# Side-chain replacements in a nanobody against an olfactomedin-like domain

The target was an olfactomedin-like domain-containing protein from the insect group Endopterygota, possibly a single domain of it. Its site combined strands, loops and a little helix, with nonpolar side chains lying among polar ones.

Target sequence: MISIFEVDFSADDNGLWVIYSIESSNNTAVAKLSFDPSKEGLNIDYIWNISLNHKQVGEMFIVCGVLYALDSATERESKVSVAIDLYLNKQVEVALQFTNPFRKTTQLGYDHMHKELYSWDRGNQLTYPVRYNELP

Starting nanobody: QVQLQESGGGLVQPGGSLRLSCAASGFTFRFRNMRWYRQAPGEEREFVAFIDSGDGSTNYADSVKGRFTISRDNGKNTLYLQMNSLKPEDTAVYFCVAENLIGNLSWGQGTQVTVSS

Predicted complex (target, then binder):
């Protein structure tokens, strides 16, 4: 069910992020959230508008302020070819290998506590270690 | 790195047609919005055509609407501009332009189109 995750929360060392689709433009929005203890609620600190249609890619996730997109969730041998450093507002050209062992990845996210990517691939939960020296 | 190579320019008579091609490499072509710009001698660069990477929607400068058609072949990483009913005013260097996902533009070297008797 592709439309079920139009809003996706992600967390990294910088805090909480949300990734969602802008239905009027085919673009992806990324918002950085912060907790406001005086209101006991969340503020939107900034919103990035990314010219990337979520239907063209597999899954998106954020690691250390960088937005990544998986090229395909259904090809066994895929890659991550999108990396956007949100704080520098800079796209970095990358080709990071990624495998979908069961060829139906429905969720891909970052676990900042264990420094791993986790995925759900045809009902199987998988983890992938993140190596910072191999990231932009 | 982004590489864009235009071809297909040349000399053509008024009313004639040309098809420009732009071979792209060094980036994931299917994710990028693409554009054509042109520059006549002594003039600033002028927008000609746009094609969206997602839904393939197009937009044209008023001066070329109905005469020019932008298209792309994601399987060949190639952008095209079909130019029909050419006029002397279309004489310019035509540039292939790739837009990255945050809006920055990368430019090709350009190909000369000359419309003259």
């Amino acid at each position: 069910m592709i439309s079920i995750f139009e809003v996706d929360f992600s967390a990294d060392d910088n805090g909480l992020w949300v990734i969602y689709s802008i239905e009027s433009s085919n673009n992806t929005a990324v918002a950085k959230l912060s907790f406001d203890p005086s209101k006991e609620g969340l503020n939107i600190d900034y919103i990035w508008n990314i010219s990337l249609n979520h239907k063209q890619v597999g899954e998106m996730f954020i690691v250390c302020g960088v937005l990544y997109a998986l090229d395909s969730a259904t090809e066994r041998e895929s890659k991550v070819s999108v990396a956007i450093d949100l704080y520098l507002n800079k796209q970095v050209e990358v080709a990071l290998q990624f495998t979908n062992p069961f060829r139906k990845t429905t969720q891909l996210g970052y676990d900042h506590m264990h420094k791993e990517l986790y995925s759900w691939d045809r009902g199987n939960q998988l983890t992938y270690p993140v190596r910072y020296n191999e990231l932009p | 790195q982004v590489q864009l190579q235009e071809s297909g320019g040349g000399l053509v008579q008024p009313g004639g047609s040309l098809r420009l091609s732009c071979a792209a490499s060094g980036f994931t072509f299917r994710f990028r919005n693409m554009r054509w710009y042109r520059q006549a001698p002594g003039e600033e660069r002028e927008f000609v055509a746009f094609i969206d990477s997602g839904d393939g929607s197009t937009n044209y400068a008023d001066s070329v609407k109905g005469r020019f058609t932008i298209s792309r072949d994601n399987g060949k990483n190639t952008l095209y501009l079909q130019m029909n009913s050419l006029k002397p005013e279309d004489t310019a260097v035509y540039f292939c332009v790739a837009e990255n996902l945050i809006g920055n533009l990368s430019w090709g070297q350009g190909t000369q189109v000359t419309v003259s008797s």

Numbering runs sequentially along each chain, without an antibody scheme. The target's Leu52, Val57, Val82 and Ile84 supplied nonpolar surface, while Asn26, Ser51, Gln56, Asp71 and Gln91 were among its polar residues.

All structures and binding effects described here were computed, not measured. Each mutant was made from and compared with the reference, meaning the best design so far, and its replacements were kept only if it became the new reference.

## 1. L101V

The binder's Leu101, in the CDR3 loop, lay against target Leu52, Val82, Ile84 and Gln91, and its backbone hydrogen-bonded to Ser51 and Gln91. With L101V adopted, the target was predicted to be held more weakly. Valine kept those bonds but shifted its packing from Val82 and Gln91 to Ile50 and Ser51, probably for lack of reach.

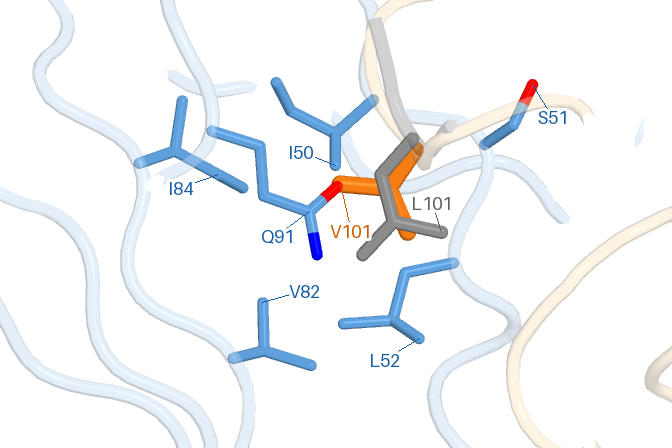
L101V, with the old side chain gray, the new one orange, and target residues including Leu52, Val82 and Ile84 blue. In every panel, a dashed line is a polar contact in that particular model; the discussion ignores those that don't recur across predictions.

## 2. F27S

The binder's Phe27, in CDR1, only grazed target Glu93. Taken on its own, F27S appeared to disfavor predicted binding strongly. No reliable bound arrangement emerged, perhaps because the ring had been supporting the shape of CDR1.

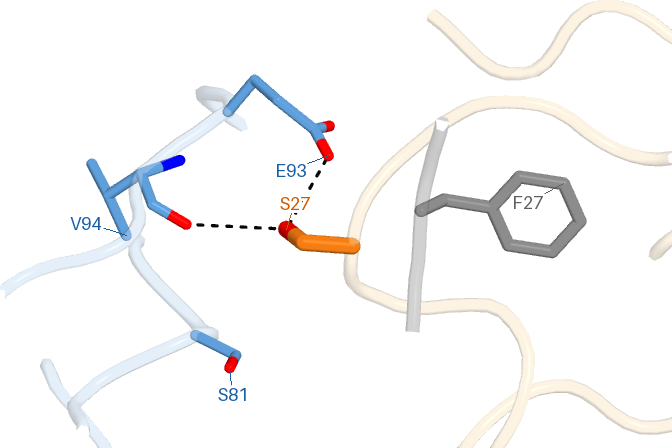
F27S with target Ser81, Glu93 and Val94.

## 3. L101Y

Tyrosine replaced the binder's Leu101 against target Leu52, Val82, Ile84 and Gln91. In the model, this mutant seemed to bind more strongly, and it became the reference.

Tyr101 kept leucine's partners, and its larger ring may have covered them more fully. Elsewhere, binder Asp52 and Ser53 gained hydrogen bonds to target Asn26 and Gln56, respectively, while the losses included the salt bridge from binder Arg32 to target Glu93.

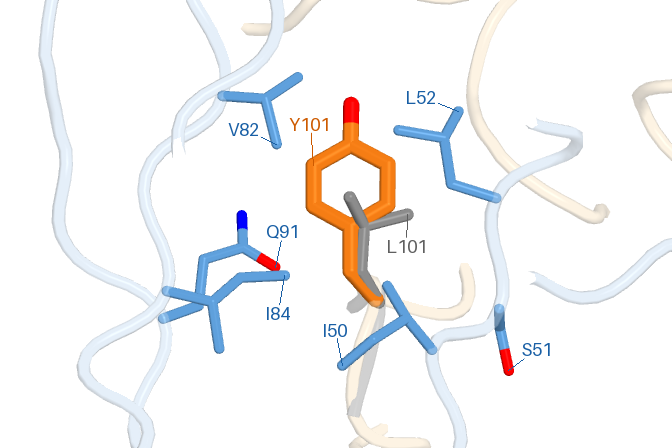
L101Y with target Leu52, Val82, Ile84 and Gln91.

## 4. R30S and Y101F

The binder's Arg30, in CDR1, bonded through its backbone to target Gln56, while Tyr101 covered the patch around target Val82. Binding-wise, the R30S/Y101F mutant was predicted to be severely impaired.

Both new residues kept the old contacts, but binder Phe31 lost target Leu52, and binder Asp52 lost target Asn26. These changes hardly explained so large a drop, and the missing tyrosine hydroxyl could not be blamed alone.

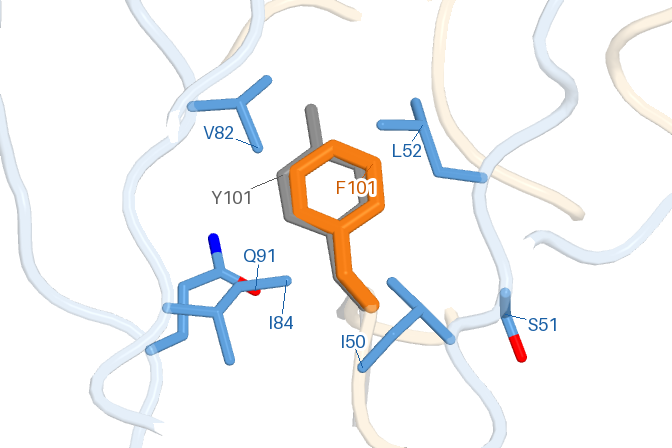
Y101F with target Leu52, Val82, Ile84 and Gln91.

## 5. N100Y and Y101A

In CDR3, Asn100 rested on target Gln91, and Tyr101 on the adjoining nonpolar patch. With both replacements adopted, the target was expected to be held far more weakly.

The nanobody settled in a different orientation, with Tyr100 bonding to target Asp85 and touching Val92, while Ala101 made only glancing contacts. Removing the ring at 101 may have cost an anchor, although the new bulk at 100 could also have displaced the loop.

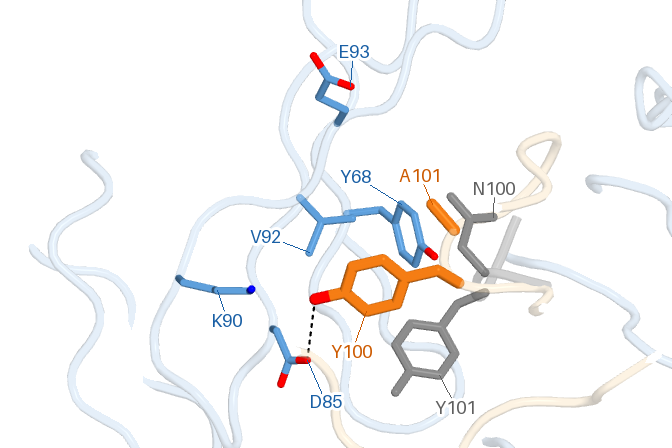
N100Y and Y101A, with the old binder laid onto the new pose, beside target Tyr68, Asp85 and Val92.

## 6. N100S

Serine replaced the binder's Asn100, which leaned on target Gln91. By itself, N100S appeared neutral for computed binding, and the reference stayed. Serine merely brushed target Ser51 and Gln91, suggesting that asparagine's packing had contributed little.

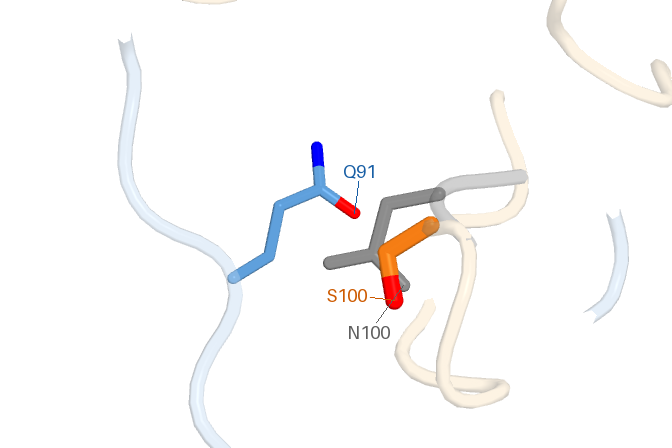
N100S with target Gln91.

## 7. F31W and N33P

In CDR1, Phe31 nestled among target Leu52, Gln56, Val57, Asp71 and Val82, while Asn33 scarcely reached target Ser51. The modelled mutant seemed to bind far less strongly than the reference. It could not be placed confidently on the target. Tryptophan may have been too bulky, or proline may have distorted the loop.

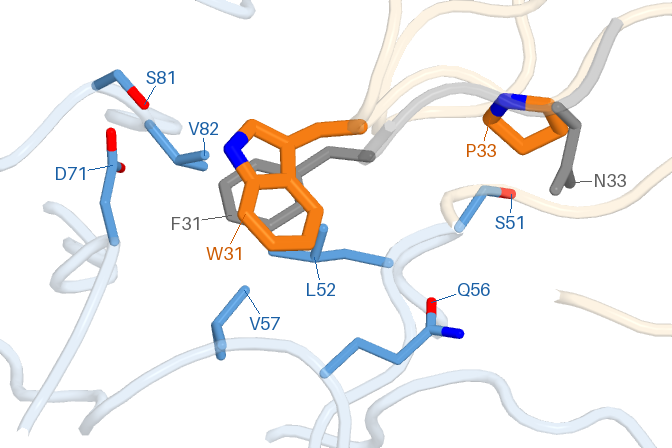
F31W and N33P with target Ser51, Leu52, Gln56 and Val82.

## 8. R32Y and N33K

The binder's Arg32 and Asn33, in CDR1, made only marginal contact with target Gln91 and Ser51, respectively. Predicted binding was improved, and this mutant became the reference, retaining L101Y.

Tyr32 hydrogen-bonded to target Gln91. Lys33 lay along target Ser51 and bonded to Asn27 and the Ser25 backbone. Binder Glu99 also gained packing against Ser51. The new polar contacts plausibly outweighed the loss of backbone bonds from binder Arg30 and Ser53 to target Gln56, though neither replacement could be credited separately here.

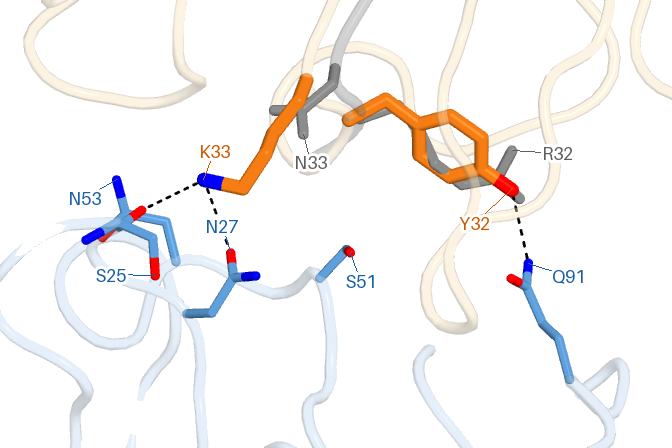
R32Y and N33K with target Ser25, Asn27, Ser51 and Gln91.

## 9. K33S and S53E

The binder's Lys33 engaged target Ser25, Asn27 and Ser51, while Ser53, in CDR2, skimmed target Asn53 and Gln56. With K33S and S53E in place, a much weaker hold was predicted. No dependable complex was found. Serine was probably too short to replace lysine's bonds, and glutamate may have added a poorly accommodated charge.

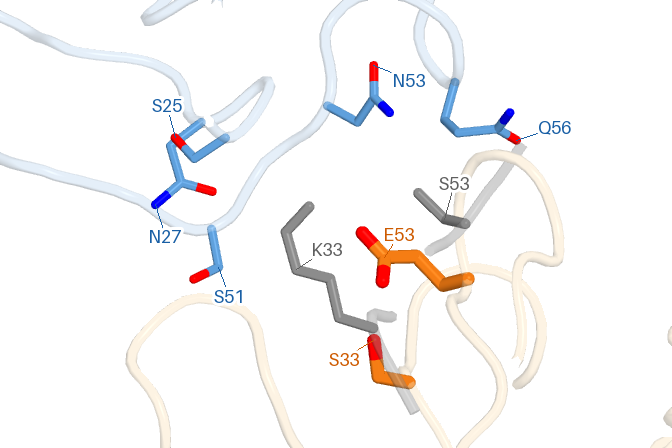
K33S and S53E with target Ser25, Asn27, Asn53 and Gln56.

## 10. Y101V

The binder's Tyr101 spanned target Leu52, Val82, Ile84 and Gln91. Taken alone, Y101V appeared to disfavor modelled binding heavily. Valine lost Val82 and the backbone bond to Gln91, again suggesting that a short, branched side chain could not stretch across this patch.

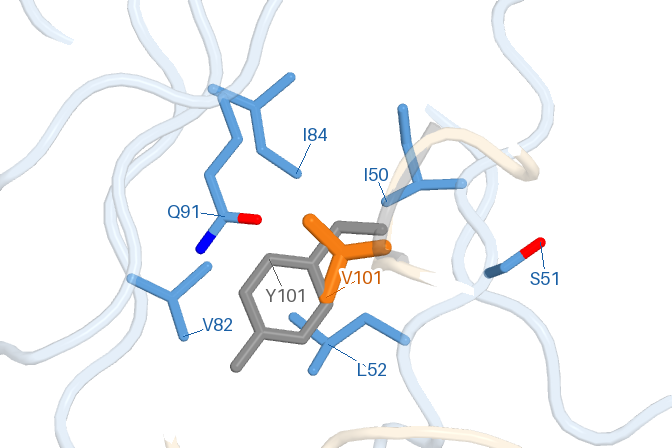
Y101V with target Leu52, Val82, Ile84 and Gln91.

## 11. Y32S and D52N

The binder's Tyr32 hydrogen-bonded to target Gln91, and Asp52, in CDR2, to target Asn26 and Asn53. In the prediction, this mutant seemed to bind less strongly than the reference.

Ser32 had no lasting contact, and Asn52 bonded instead to the target's Ser25 backbone. Either loss could have mattered, and bonds gained elsewhere to target Gln56 and Asn26 apparently did not compensate.

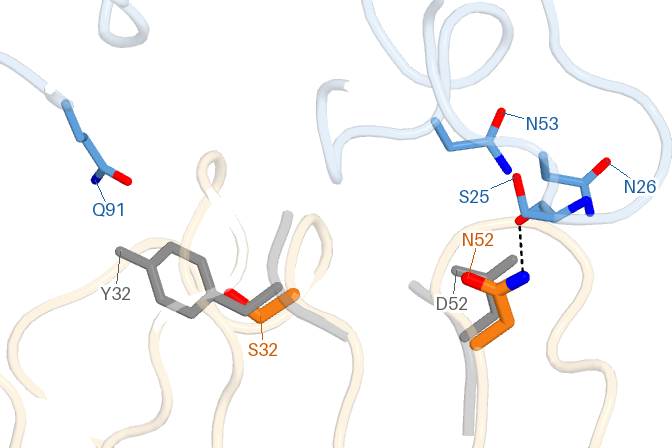
Y32S and D52N with target Ser25, Asn26, Asn53 and Gln91.

## 12. I102Y

The binder's Ile102, in CDR3, sat against target Asn89 and Lys90. In terms of computed binding, the I102Y mutant was impaired.

Tyrosine added packing against target Ile84 and bonds to the Asp85 and Lys90 backbones. However, binder Tyr32 and Tyr101 both lost their bonds to target Gln91, so the local gains may have come at its neighbors' expense.

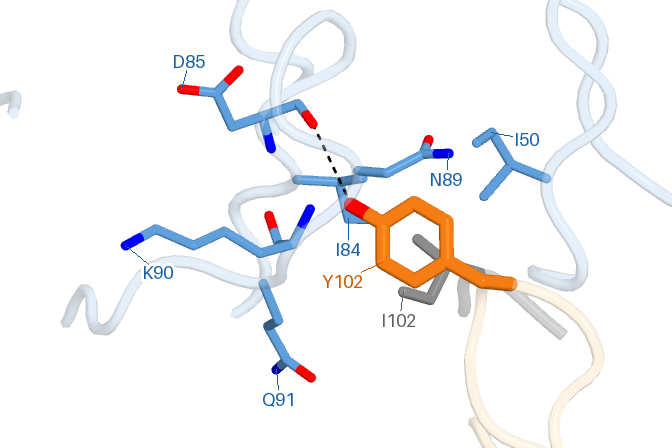
I102Y with target Ile84, Asp85, Asn89 and Lys90.

## 13. Y101D

Aspartate replaced the binder's Tyr101 over target Leu52, Val82 and Ile84. With Y101D adopted, the target was expected to be held much more weakly. The model gave no trustworthy placement, consistent with the cost of burying a small charged group against nonpolar side chains.

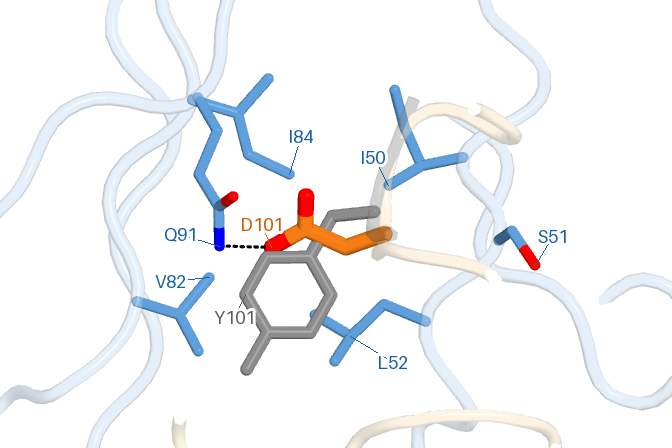
Y101D with target Leu52, Val82 and Ile84.

## 14. D52N and Y101L

The binder's Asp52 bonded to target Asn26 and Asn53, while Tyr101 occupied the nonpolar patch. Together, D52N and Y101L appeared to disfavor predicted binding greatly.

Leu101 kept tyrosine's partners, but Asn52 made no stable contact, and binder Lys33 lost its bonds to target Ser25 and Asn27. Aspartate's charge may have helped position that lysine, though leucine had also fared worse than tyrosine earlier.

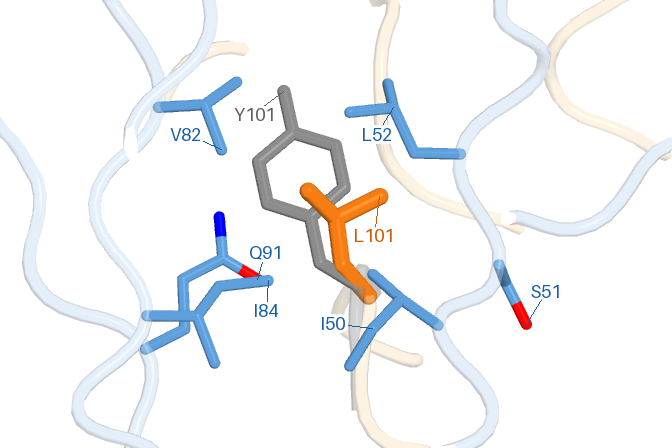
Y101L with target Leu52, Val82, Ile84 and Gln91.

## 15. Y32M

Methionine replaced the binder's Tyr32, a hydrogen-bond partner of target Gln91. The modelled mutant seemed to bind less strongly than the reference. Met32 found no persistent contact, and binder Tyr101 lost its backbone bond to Gln91. This single replacement supported a role for Tyr32 itself, probably through its hydroxyl.

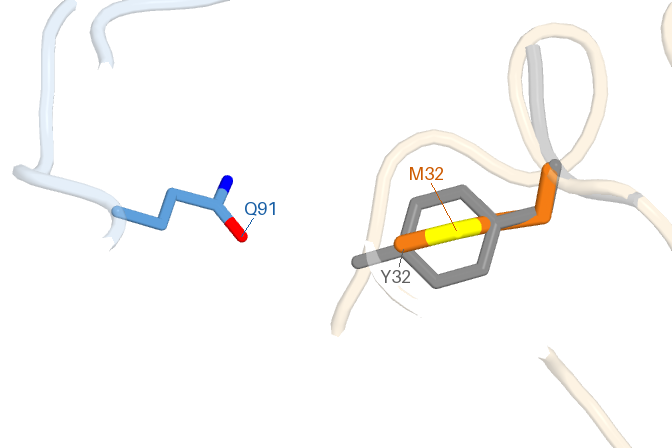
Y32M with target Gln91.

## 16. I102R

Arginine replaced the binder's Ile102 beside target Asn89 and Lys90. Binding-wise, this mutant was predicted to be greatly impaired.

Arg102 touched Asn89 and bonded to its backbone but left Lys90, and binder Tyr101 lost its bond to target Gln91. As with tyrosine here, extra bulk may have shifted CDR3, perhaps compounded by repulsion from Lys90.

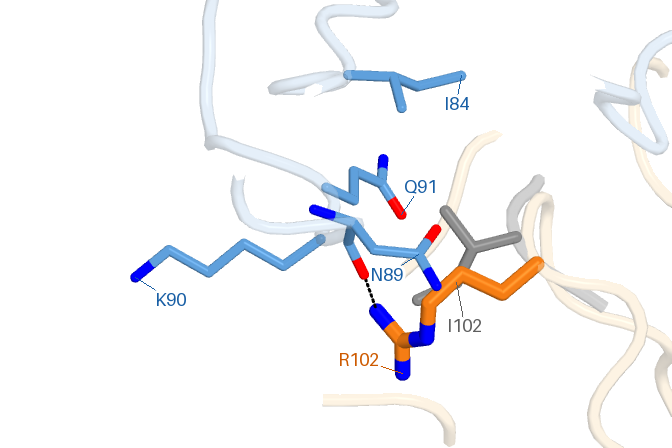
I102R with target Asn89, Lys90 and Gln91.

## 17. F31V and Y101M

The binder's Phe31 and Tyr101 shared target Leu52 and Val82 among their partners. With F31V and Y101M adopted, a far looser hold was predicted.

Val31 retained only target Leu52 and Gln56. Met101 kept its backbone bonds and much of the packing, but neither residue reached Val82. The joint loss of aromatic surface probably left the patch poorly covered.

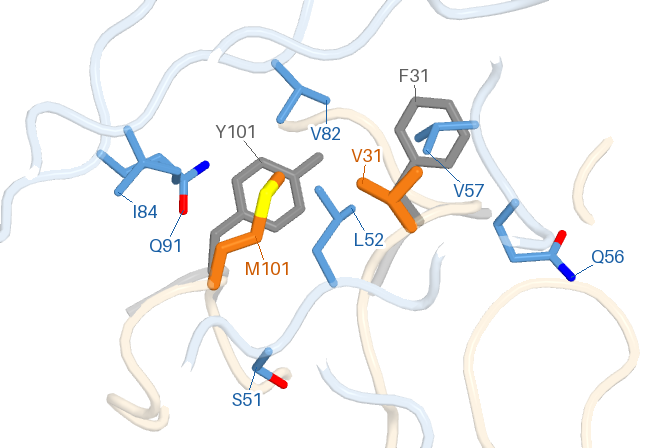
F31V and Y101M with target Leu52, Val57, Val82 and Ile84.

## 18. S53I

The binder's Ser53 lightly touched target Asn53 and Gln56. On its own, S53I appeared to disfavor computed binding.

Isoleucine pressed against target Leu52, Asn53 and Gln56, and binder Arg30 gained a salt bridge to target Asp71. Yet binder Asp52 lost its bond to target Asn26, and binder Ile102 left target Lys90, suggesting that the added bulk disturbed the wider fit.

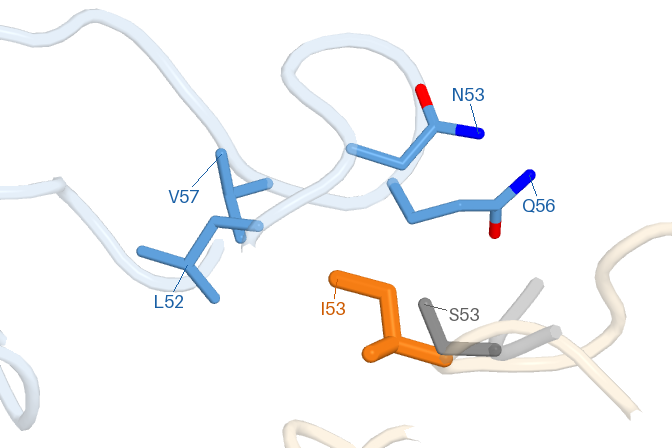
S53I with target Leu52, Asn53 and Gln56.

## The final design and the target's preferences

The best design was mutant 8, carrying R32Y, N33K and L101Y. It was predicted to bind far better than the starting nanobody, with a confidently modelled interface.

Final nanobody: QVQLQESGGGLVQPGGSLRLSCAASGFTFRFYKMRWYRQAPGEEREFVAFIDSGDGSTNYADSVKGRFTISRDNGKNTLYLQMNSLKPEDTAVYFCVAENYIGNLSWGQGTQVTVSS

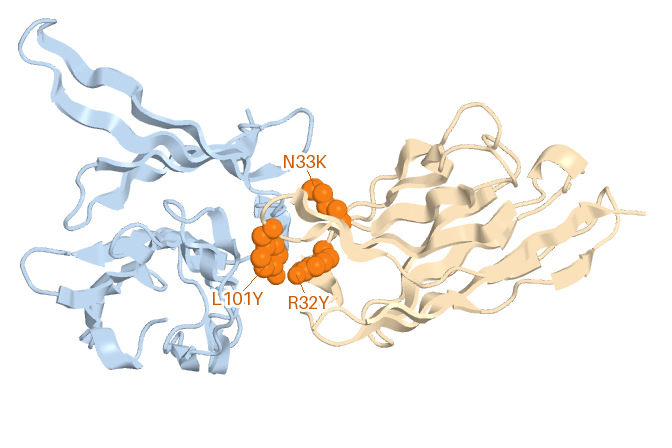
The whole final complex, with the target pale blue, the binder pale orange and the side chains changed by R32Y, N33K and L101Y as orange spheres.

The predictions favored aromatic side chains at binder positions 31 and 101, together covering target Leu52, Val57, Val82 and Ile84. The evidence was firmest for Tyr101, whose backbone also bonded to target Ser51 and Gln91. Phe31 was never replaced alone.

Around this core, they favored polar groups able to reach their partners: Tyr32 for target Gln91, Lys33 for target Ser25 and Asn27, and Asp52 for target Asn26 and Asn53, although positions 33 and 52 were changed only in paired replacements. Binder Glu99 and the Gly54 backbone added bonds to target Ser51 and Gln56, respectively. Compact, nonpolar isoleucine suited position 102, and position 100 tolerated serine.

The predictions argued against short or acidic side chains at binder position 101, extra bulk at 53 or 102, and serine in place of Phe27, even though that ring scarcely met the target. New contacts were no guarantee of better predicted binding, especially when bonds to target Gln91 were lost in exchange.